User: Which surface of the target does this binder cover? The target is a LytR/AlgR family response regulator transcription factor from Spirosomataceae, and the binder is a 73-residue minibinder.
Target: MKTNSSKCCSRSLSLSKAKGFVHLGGRLHENPENISLLKADINYTHIYFTDGSHKLVATTLGILEKRLPKNFFRVNRSTVVSLKNIRPSENEDQIFGEKGGAIRISRRRKEAFKMQYQKFKQA
Starting binder: MSIKEKILKEIEKLIKELEKSGDDYIEKKFLKMLKRLRKRIRNGGFKDEKHLKDLFNAILDEIEDYREKKRNQ

The two are predicted to dock like this:
């Protein structure tokens, strides 16, 4: 459980912090390379990091989606993935996250996902 | 006093503060979030106290961040 970081959050975390950091809510700013997956929980968002930790923020997934760089893709109503942190599946209706959990791609987003993933793999 | 009761007291305190301090749009959003969480606690909606704590702390962190930014303007 990694709950003690809130005491480290002070005013010193600023927008002038390292280039490319994203404001995730409250005092949390993070390098998007450290983000694996975001999952909506009503009006909150669970943010899962590549080191296996997670945090809950009171910022909606829709708002966070707009702040994230292009290598993030919303695969369904409740889930945004980092394209560098997923594994493809033979089943076109799903992908796997880093931890092996199946993540469904909504029907109307499948073609856009394929296109974006191919572009990401070629870059 | 239970974790639920402690959190409810904190929520009531914050609601009073936010209702007193102004009409700013962001603070009204915090009020709505706090009132909804209060209702959910009163209706017995939490079996997992850790989940309740995480939800409350997420709101609190947003409020504290906003208050800090407001003070520095």
């Amino acid at each position: 459980m990694k709950t003690n970081s809130s005491k480290c959050c002070s005013r010193s975390l600023s927008l002038s912090k390292a280039k490319g950091f994203v404001h995730l809510g409250g005092r949390l700013h993070e390098n998007p390379e450290n983000i694996s997956l975001l999952k909506a929980d009503i009006n909150y968002t669970h943010i899962y990091f590549t080191d296996g930790s997670h945090k809950l923020v009171a910022t909606t997934l829709g708002i966070l989606e707009k702040r994230l760089p292009k290598n993030f893709f919303r695969v369904n109503r409740s889930t945004v993935v980092s394209l560098k942190n997923i594994r493809p599946s033979e089943n076109e209706d799903q992908i796997f996250g880093e931890k092996g959990g199946a993540i469904r791609i909504s029907r109307r987003r499948k073609e856009a996902f394929k296109m974006q993933y191919q572009k990401f793999k070629q870059a | 006093m239970s974790i639920k009761e402690k959190i409810l007291k904190e929520i009531e305190k914050l609601i009073k503060e936010l209702e007193k301090s102004g009409d700013d749009y962001i603070e009204k959003k915090f009020l709505k979030m706090l009132k909804r969480l209060r209702k959910r606690i009163r209706n017995g909606g939490f079996k997992d106290e850790k989940h309740l704590k995480d939800l409350f702390n997420a709101i609190l962190d947003e409020i504290e961040d906003y208050r800090e930014k407001k003070r520095n303007q």

Model: It covers a patch of strand edges and loops with two characters. One side is greasy and aromatic: the target's Tyr44, Leu56, Val57 and Ala58. The other is a glycine turn, Gly25 and Gly26, beside the positively charged Arg27. The binder's third helix does most of the work. Its Leu55, Ala58 and Ile59 face the greasy side, while its Asp61, Glu62 and Asp65 face the turn. Met33, on the second helix, adds a contact with the target's Ala58. Both the structures and the binding effects discussed here are computed predictions; none has been measured.

User: Take the starting design as the baseline. What happens with aspartate 54 to tryptophan, aspartate 61 to serine and glutamate 64 to glycine together?

Model: Predicted binding is reduced, so the baseline stays. In the baseline, Asp61 touches the target's Gly26, forms a salt bridge with Arg27 and hydrogen-bonds to that residue's backbone. Asp54 and Glu64 only graze the target's Leu56 and Arg27. The mutant's predicted placement is too uncertain to read new contacts. Serine carries no charge and cannot keep the salt bridge, which may contribute, but three replacements share the result.

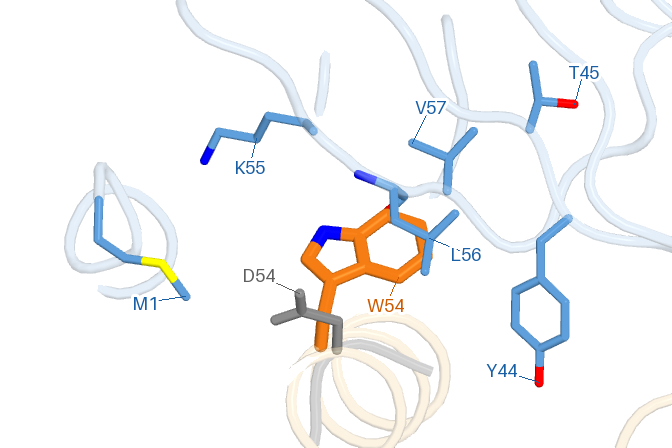
Aspartate 54 to tryptophan, with the old side chain gray, the new one orange and target residues, including Tyr44 and Leu56, blue. Throughout, dashed lines are the polar contacts of just the one model drawn; the text follows the consensus of the predictions, so the two can differ.

User: Next, lysine 4 to arginine, leucine 31 to isoleucine, histidine 51 to tyrosine and aspartate 65 to tyrosine.

Model: This mutant is predicted to improve binding, and all four replacements enter the baseline. Residues 4 and 31, on the first and second helices, have no steady target contact before or after. On the third helix, His51 only brushed the target's Asp41, whereas Tyr51 hydrogen-bonds to it. Asp65 touched the target's Gly26 and Arg27; Tyr65 covers those plus His23 and His29. The binder's Glu68 also gains a salt bridge with Arg27. Tyrosine's larger aromatic surface may suit this patch, though the four changes cannot be separated.

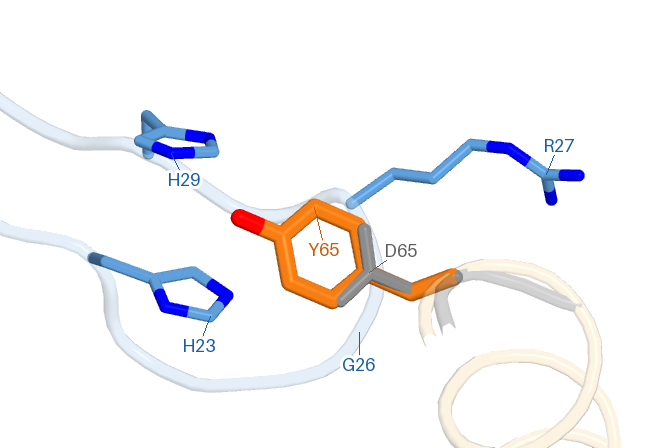
Aspartate 65 to tyrosine, near the target's His23, Gly26, Arg27 and His29.

User: From that baseline, try aspartate 61 to tryptophan alone.

Model: The predicted effect is negative, and Asp61 is kept. In the current baseline it rests on the target's Gly26 and hydrogen-bonds to the backbone of Arg27. The model gives no dependable placement for the mutant, so what Trp61 would touch is unknown. One plausible reason is size: tryptophan is far bulkier than aspartate.

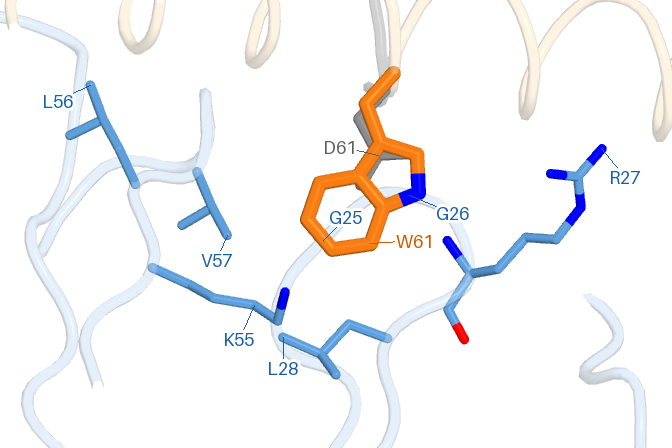
Aspartate 61 to tryptophan, near the target's Gly25, Gly26 and Arg27.

User: And alanine 58 to methionine, in the middle of the third helix?

Model: Predicted binding is sharply reduced, so alanine stays. The binder's Ala58 sits against the target's Tyr44, Val57 and Ala58, on the greasy side of the patch. Methionine is also hydrophobic, so polarity is an unlikely culprit; its extra length may simply not fit. The mutant's own contacts cannot be read with confidence.

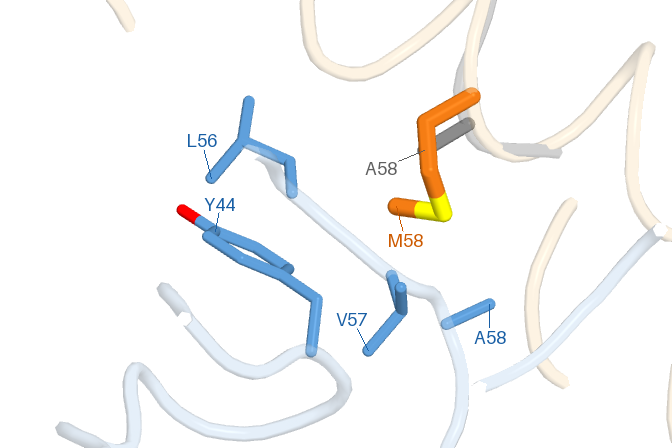
Alanine 58 to methionine, near the target's Tyr44, Leu56, Val57 and Ala58.

User: What about glutamate 62 to tyrosine?

Model: This replacement is expected to reduce affinity by a large margin, and the baseline is unchanged. Glu62 touches the target's Gly25, Gly26 and Ala58, and hydrogen-bonds to the backbone of Gly26 and to Thr59. Tyrosine is bulkier and lacks the acidic group, which may cost those bonds. The predicted pose is too unsure to confirm that.

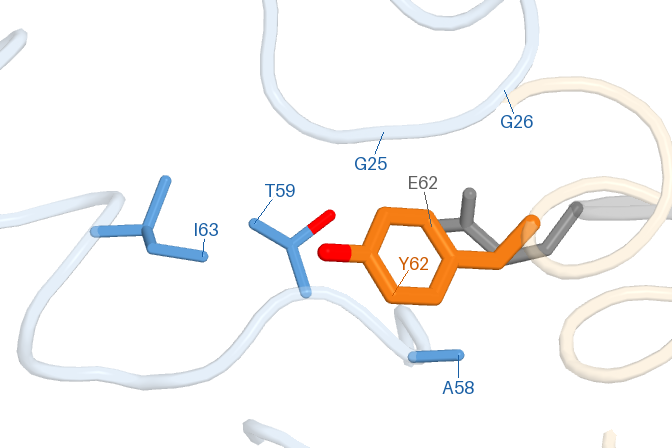
Glutamate 62 to tyrosine, near the target's Gly25, Gly26, Ala58 and Thr59.

User: Try glutamate 62 to lysine, with arginine 71 to leucine and asparagine 72 to glutamine.

Model: The mutant is far inferior by the score, and none of it is carried forward. Residues 71 and 72, near the end of the third helix, have no steady target contact in the baseline. Glu62 has the contacts just described. Lysine reverses its charge, a likely handicap near the target's Arg27, although the trio was tested only as a set and its pose is unreliable.

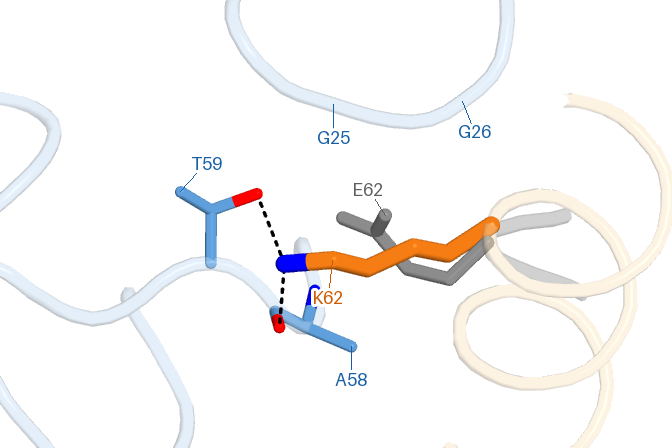
Glutamate 62 to lysine, near the target's Gly25, Gly26, Ala58 and Thr59.

User: Now glutamate 17 to leucine, on the first helix.

Model: Predicted binding is improved, and Leu17 joins the baseline. Neither the old side chain nor the new one has a steady contact with the target. The interface therefore doesn't explain the gain, although the credit does belong to this single replacement.

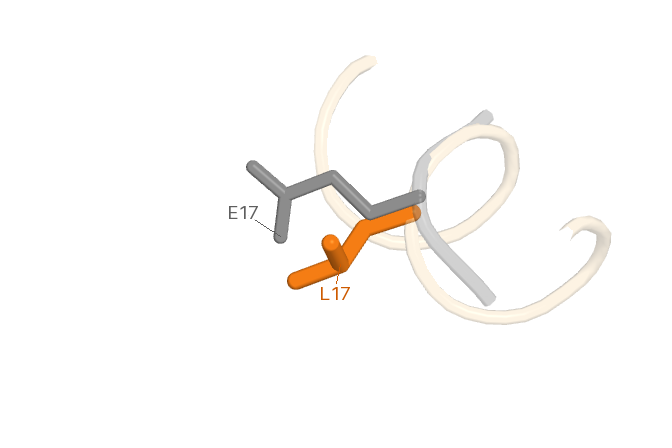
Glutamate 17 to leucine, with no target residue close enough to be drawn.

User: With Leu17 in place, consider leucine 55 to lysine, isoleucine 59 to glutamate, aspartate 61 to glutamate and glutamate 62 to proline.

Model: This mutant is predicted to impair binding severely, and the baseline holds. Leu55 lies against the target's Tyr44 and Leu56, and Ile59 against Tyr44. Asp61 and Glu62 serve the glycine turn. Putting charge at 55 and 59, against a greasy surface, is a plausible fault, and proline at 62 loses the acidic group. No share can be assigned, and the new pose is not trustworthy.

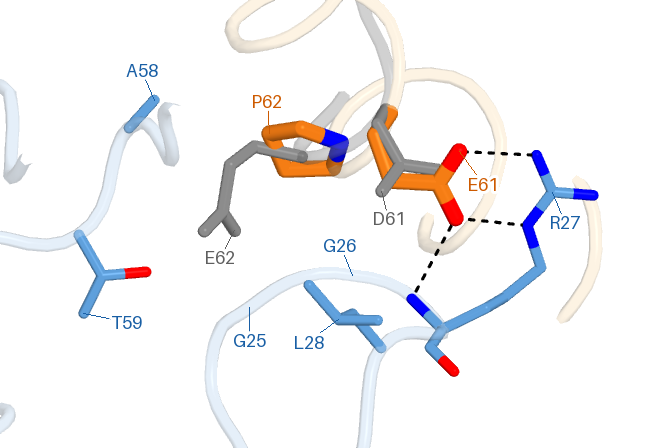
Aspartate 61 to glutamate and glutamate 62 to proline, near the target's Gly25, Gly26, Arg27 and Thr59.

User: Same region, different chemistry: leucine 55 to alanine, aspartate 61 to asparagine and glutamate 62 to aspartate.

Model: The predicted effect is positive, and all three replacements are adopted. Ala55 gives up the target's Leu56 but still covers Tyr44, and its backbone hydrogen-bonds to Tyr44. The binder's Asp54 now reaches Leu56. Asn61 merely grazes Gly26, having lost the bond to Arg27's backbone. Asp62 keeps its hydrogen bond to the backbone of Gly26 but not the one to Thr59. Contacts are both won and lost, so they don't clearly account for the gain, and the three effects remain entangled.

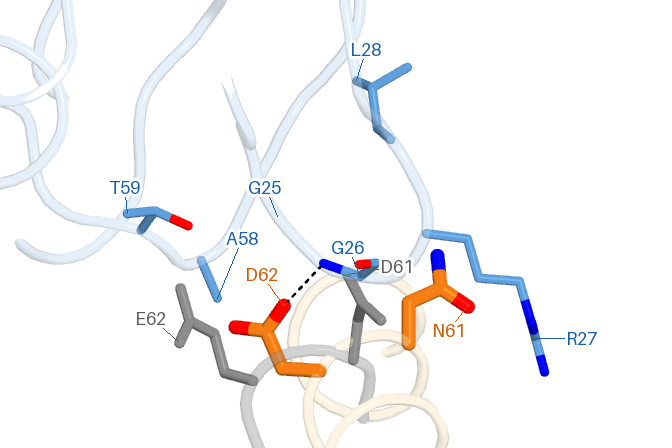
Glutamate 62 to aspartate and aspartate 61 to asparagine, near the target's Gly25, Gly26, Arg27 and Thr59.

User: Then tyrosine 51 to phenylalanine, alanine 58 to valine, tyrosine 65 to phenylalanine and glutamate 68 to aspartate.

Model: Predicted binding falls a long way, so the baseline keeps all four original residues. Here the new contacts can be read. Phe51 lies against the target's Asp41, His46 and Leu56 but loses the hydrogen bond to Asp41. Val58 touches Leu56, Val57 and Ala58 but no longer Tyr44. Phe65 keeps only Arg27, dropping His23 and Gly26, and Asp68 loses the salt bridge with Arg27. Elsewhere, the binder's Arg40 gains Ile42, while Asp54 loses Leu56 and Asp62 loses its bond to Gly26. Phenylalanine has no hydroxyl, which may matter at 51, but the four changes are not separable.

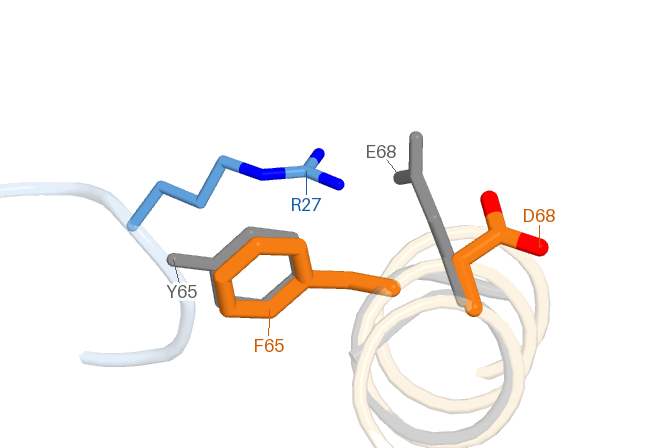
Tyrosine 65 to phenylalanine and glutamate 68 to aspartate, near the target's Arg27.

User: What does lysine 69 to proline do, near the end of the third helix?

Model: Predicted binding is essentially unchanged, and Lys69 is retained. Neither residue has a steady contact with the target, which fits the flat result.

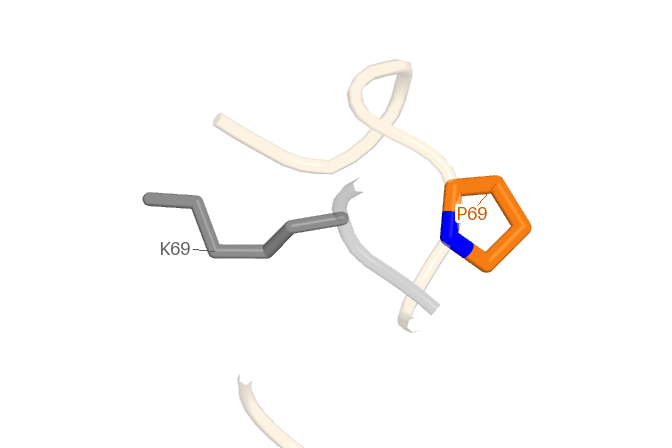
Lysine 69 to proline, with no target residue close enough to be drawn.

User: And glutamate 68 to tyrosine?

Model: No real change in affinity is expected, so Glu68 remains. Its salt bridge with the target's Arg27 disappears, and Tyr68 makes no steady contact in its place. By inference, that charge pair adds little to the prediction.

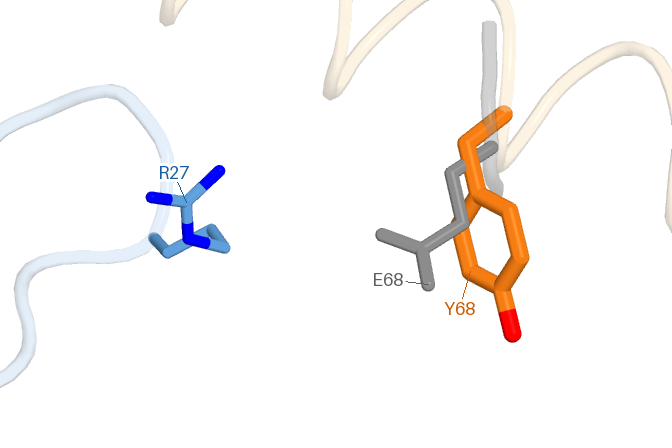
Glutamate 68 to tyrosine, near the target's Arg27.

User: Lysine 13 to alanine, on the first helix?

Model: The mutant is about level with the baseline in predicted binding, and Lys13 stays. The position has no steady target contact with either residue, so a neutral result is unsurprising.

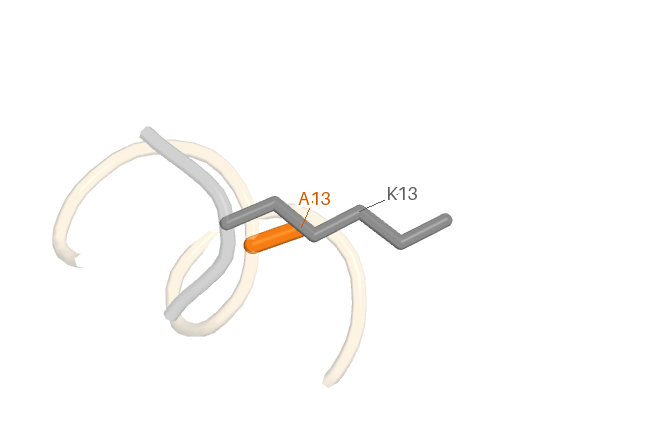
Lysine 13 to alanine, with no target residue close enough to be drawn.

User: Now leucine 37 to isoleucine, arginine 40 to tryptophan, isoleucine 59 to valine and lysine 69 to histidine.

Model: This set is predicted to weaken binding greatly, and it is left out. Ile59 covers the target's Tyr44, which Leu37 only skims; Arg40 skims Asp41 and Ile42. Lys69 has no steady contact. Tryptophan at 40 loses a positive charge near the target's acidic Asp41, one possible cost among several. The pose is too uncertain to say more.

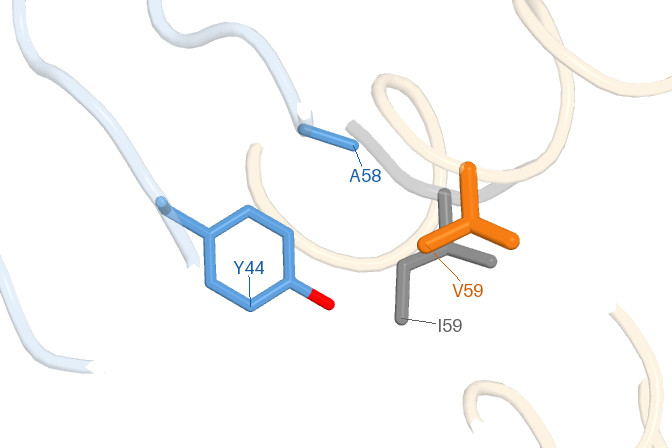
Isoleucine 59 to valine, near the target's Tyr44 and Ala58.

User: Try aspartate 24 to serine, glutamate 49 to aspartate, lysine 53 to glutamate and alanine 55 to leucine.

Model: The mutant is much inferior by the score, so Ala55 and the others stand. Residues 24, 49 and 53 have no steady target contact in the baseline. Ala55 rests on the target's Tyr44, with its backbone hydrogen-bonded there. Leucine is larger and may now crowd that spot, yet the starting design carried leucine here, so it cannot be blamed with confidence. The mutant's pose is unreliable too.

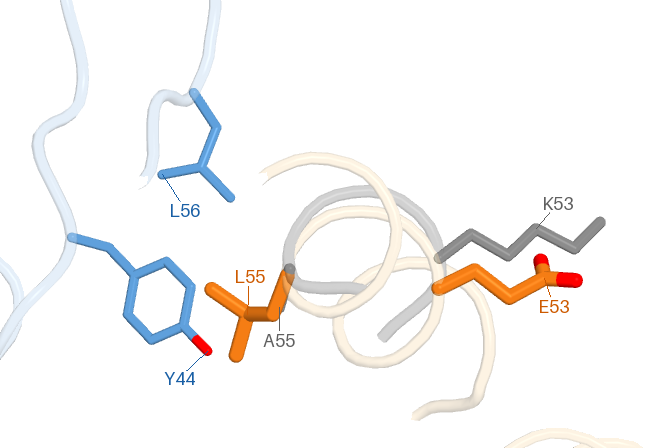
Alanine 55 to leucine and lysine 53 to glutamate, near the target's Tyr44 and Leu56.

User: And arginine 36 to methionine, on the second helix?

Model: This replacement is expected to enhance affinity, and Met36 enters the baseline. Arg36 only skimmed the target's Asn43; Met36 lies firmly against it. Elsewhere, the binder's Arg40 gains contact with Ile42, and Tyr51 both touches His46 and hydrogen-bonds to it. An uncharged, flexible side chain may settle better here than arginine.

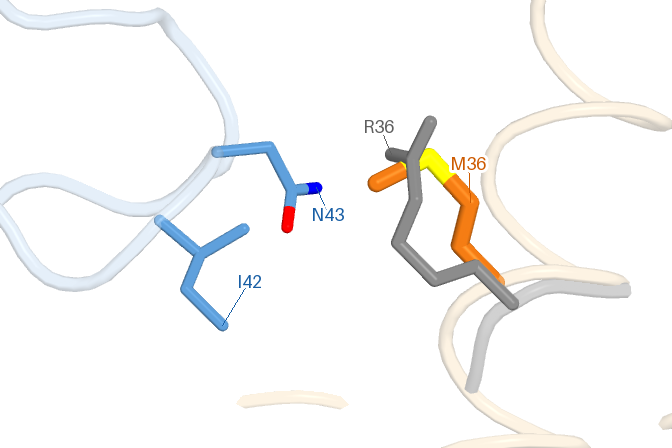
Arginine 36 to methionine, near the target's Ile42 and Asn43.

User: Which design is the overall best, and how does it compare with the start?

Model: The last baseline is the overall best, with predicted binding far better than the start. It combines Arg4, Leu17, Ile31, Met36, Tyr51, Ala55, Asn61, Asp62 and Tyr65.
Final binder: MSIREKILKEIEKLIKLLEKSGDDYIEKKFIKMLKMLRKRIRNGGFKDEKYLKDAFNAILNDIEYYREKKRNQ

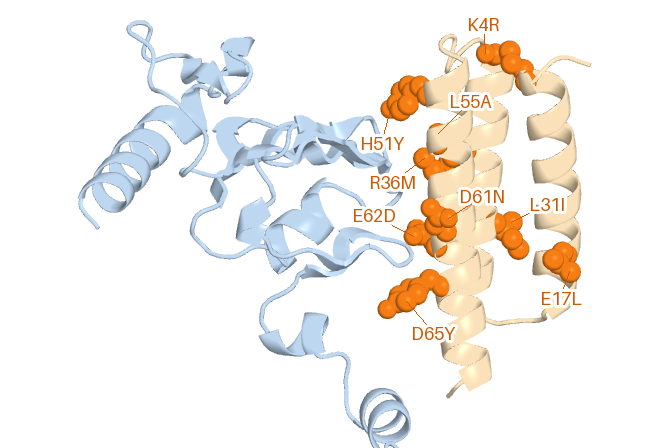
The whole final complex, with the target pale blue, the binder pale orange and the side chains that differ from the start shown as orange spheres.

User: So what does this target want from a binder?

Model: The predictions favor a third helix that is small and hydrophobic where it meets the target's Tyr44, Val57 and Ala58. Alanine at 58 has the clearest support: methionine alone was strongly unfavorable, and valine appeared only in a losing group. Isoleucine at 59 also looks worth keeping, though its alternatives were never tested alone. Alanine at 55 arrived in a winning trio; lysine there, and a later return to leucine, came only in losing groups.

At the glycine turn, they favor a short acid at 62 to bond with Gly26's backbone. Tyrosine alone did badly there, as did groups containing lysine or proline. At 61, avoid tryptophan; asparagine is acceptable within the winning trio, even with little contact.

Tyrosines at 51 and 65 suit the polar and aromatic surroundings of Asp41, His46, His23 and Arg27, although neither was isolated. On the second helix, methionine at 36 is favored on its own evidence, and Arg40, which pairs with the target's Asp41 in the final model, seems worth keeping.

Finally, visible contacts are not everything. Losing Glu68's salt bridge changed little, while leucine at 17 helped the prediction without touching the target.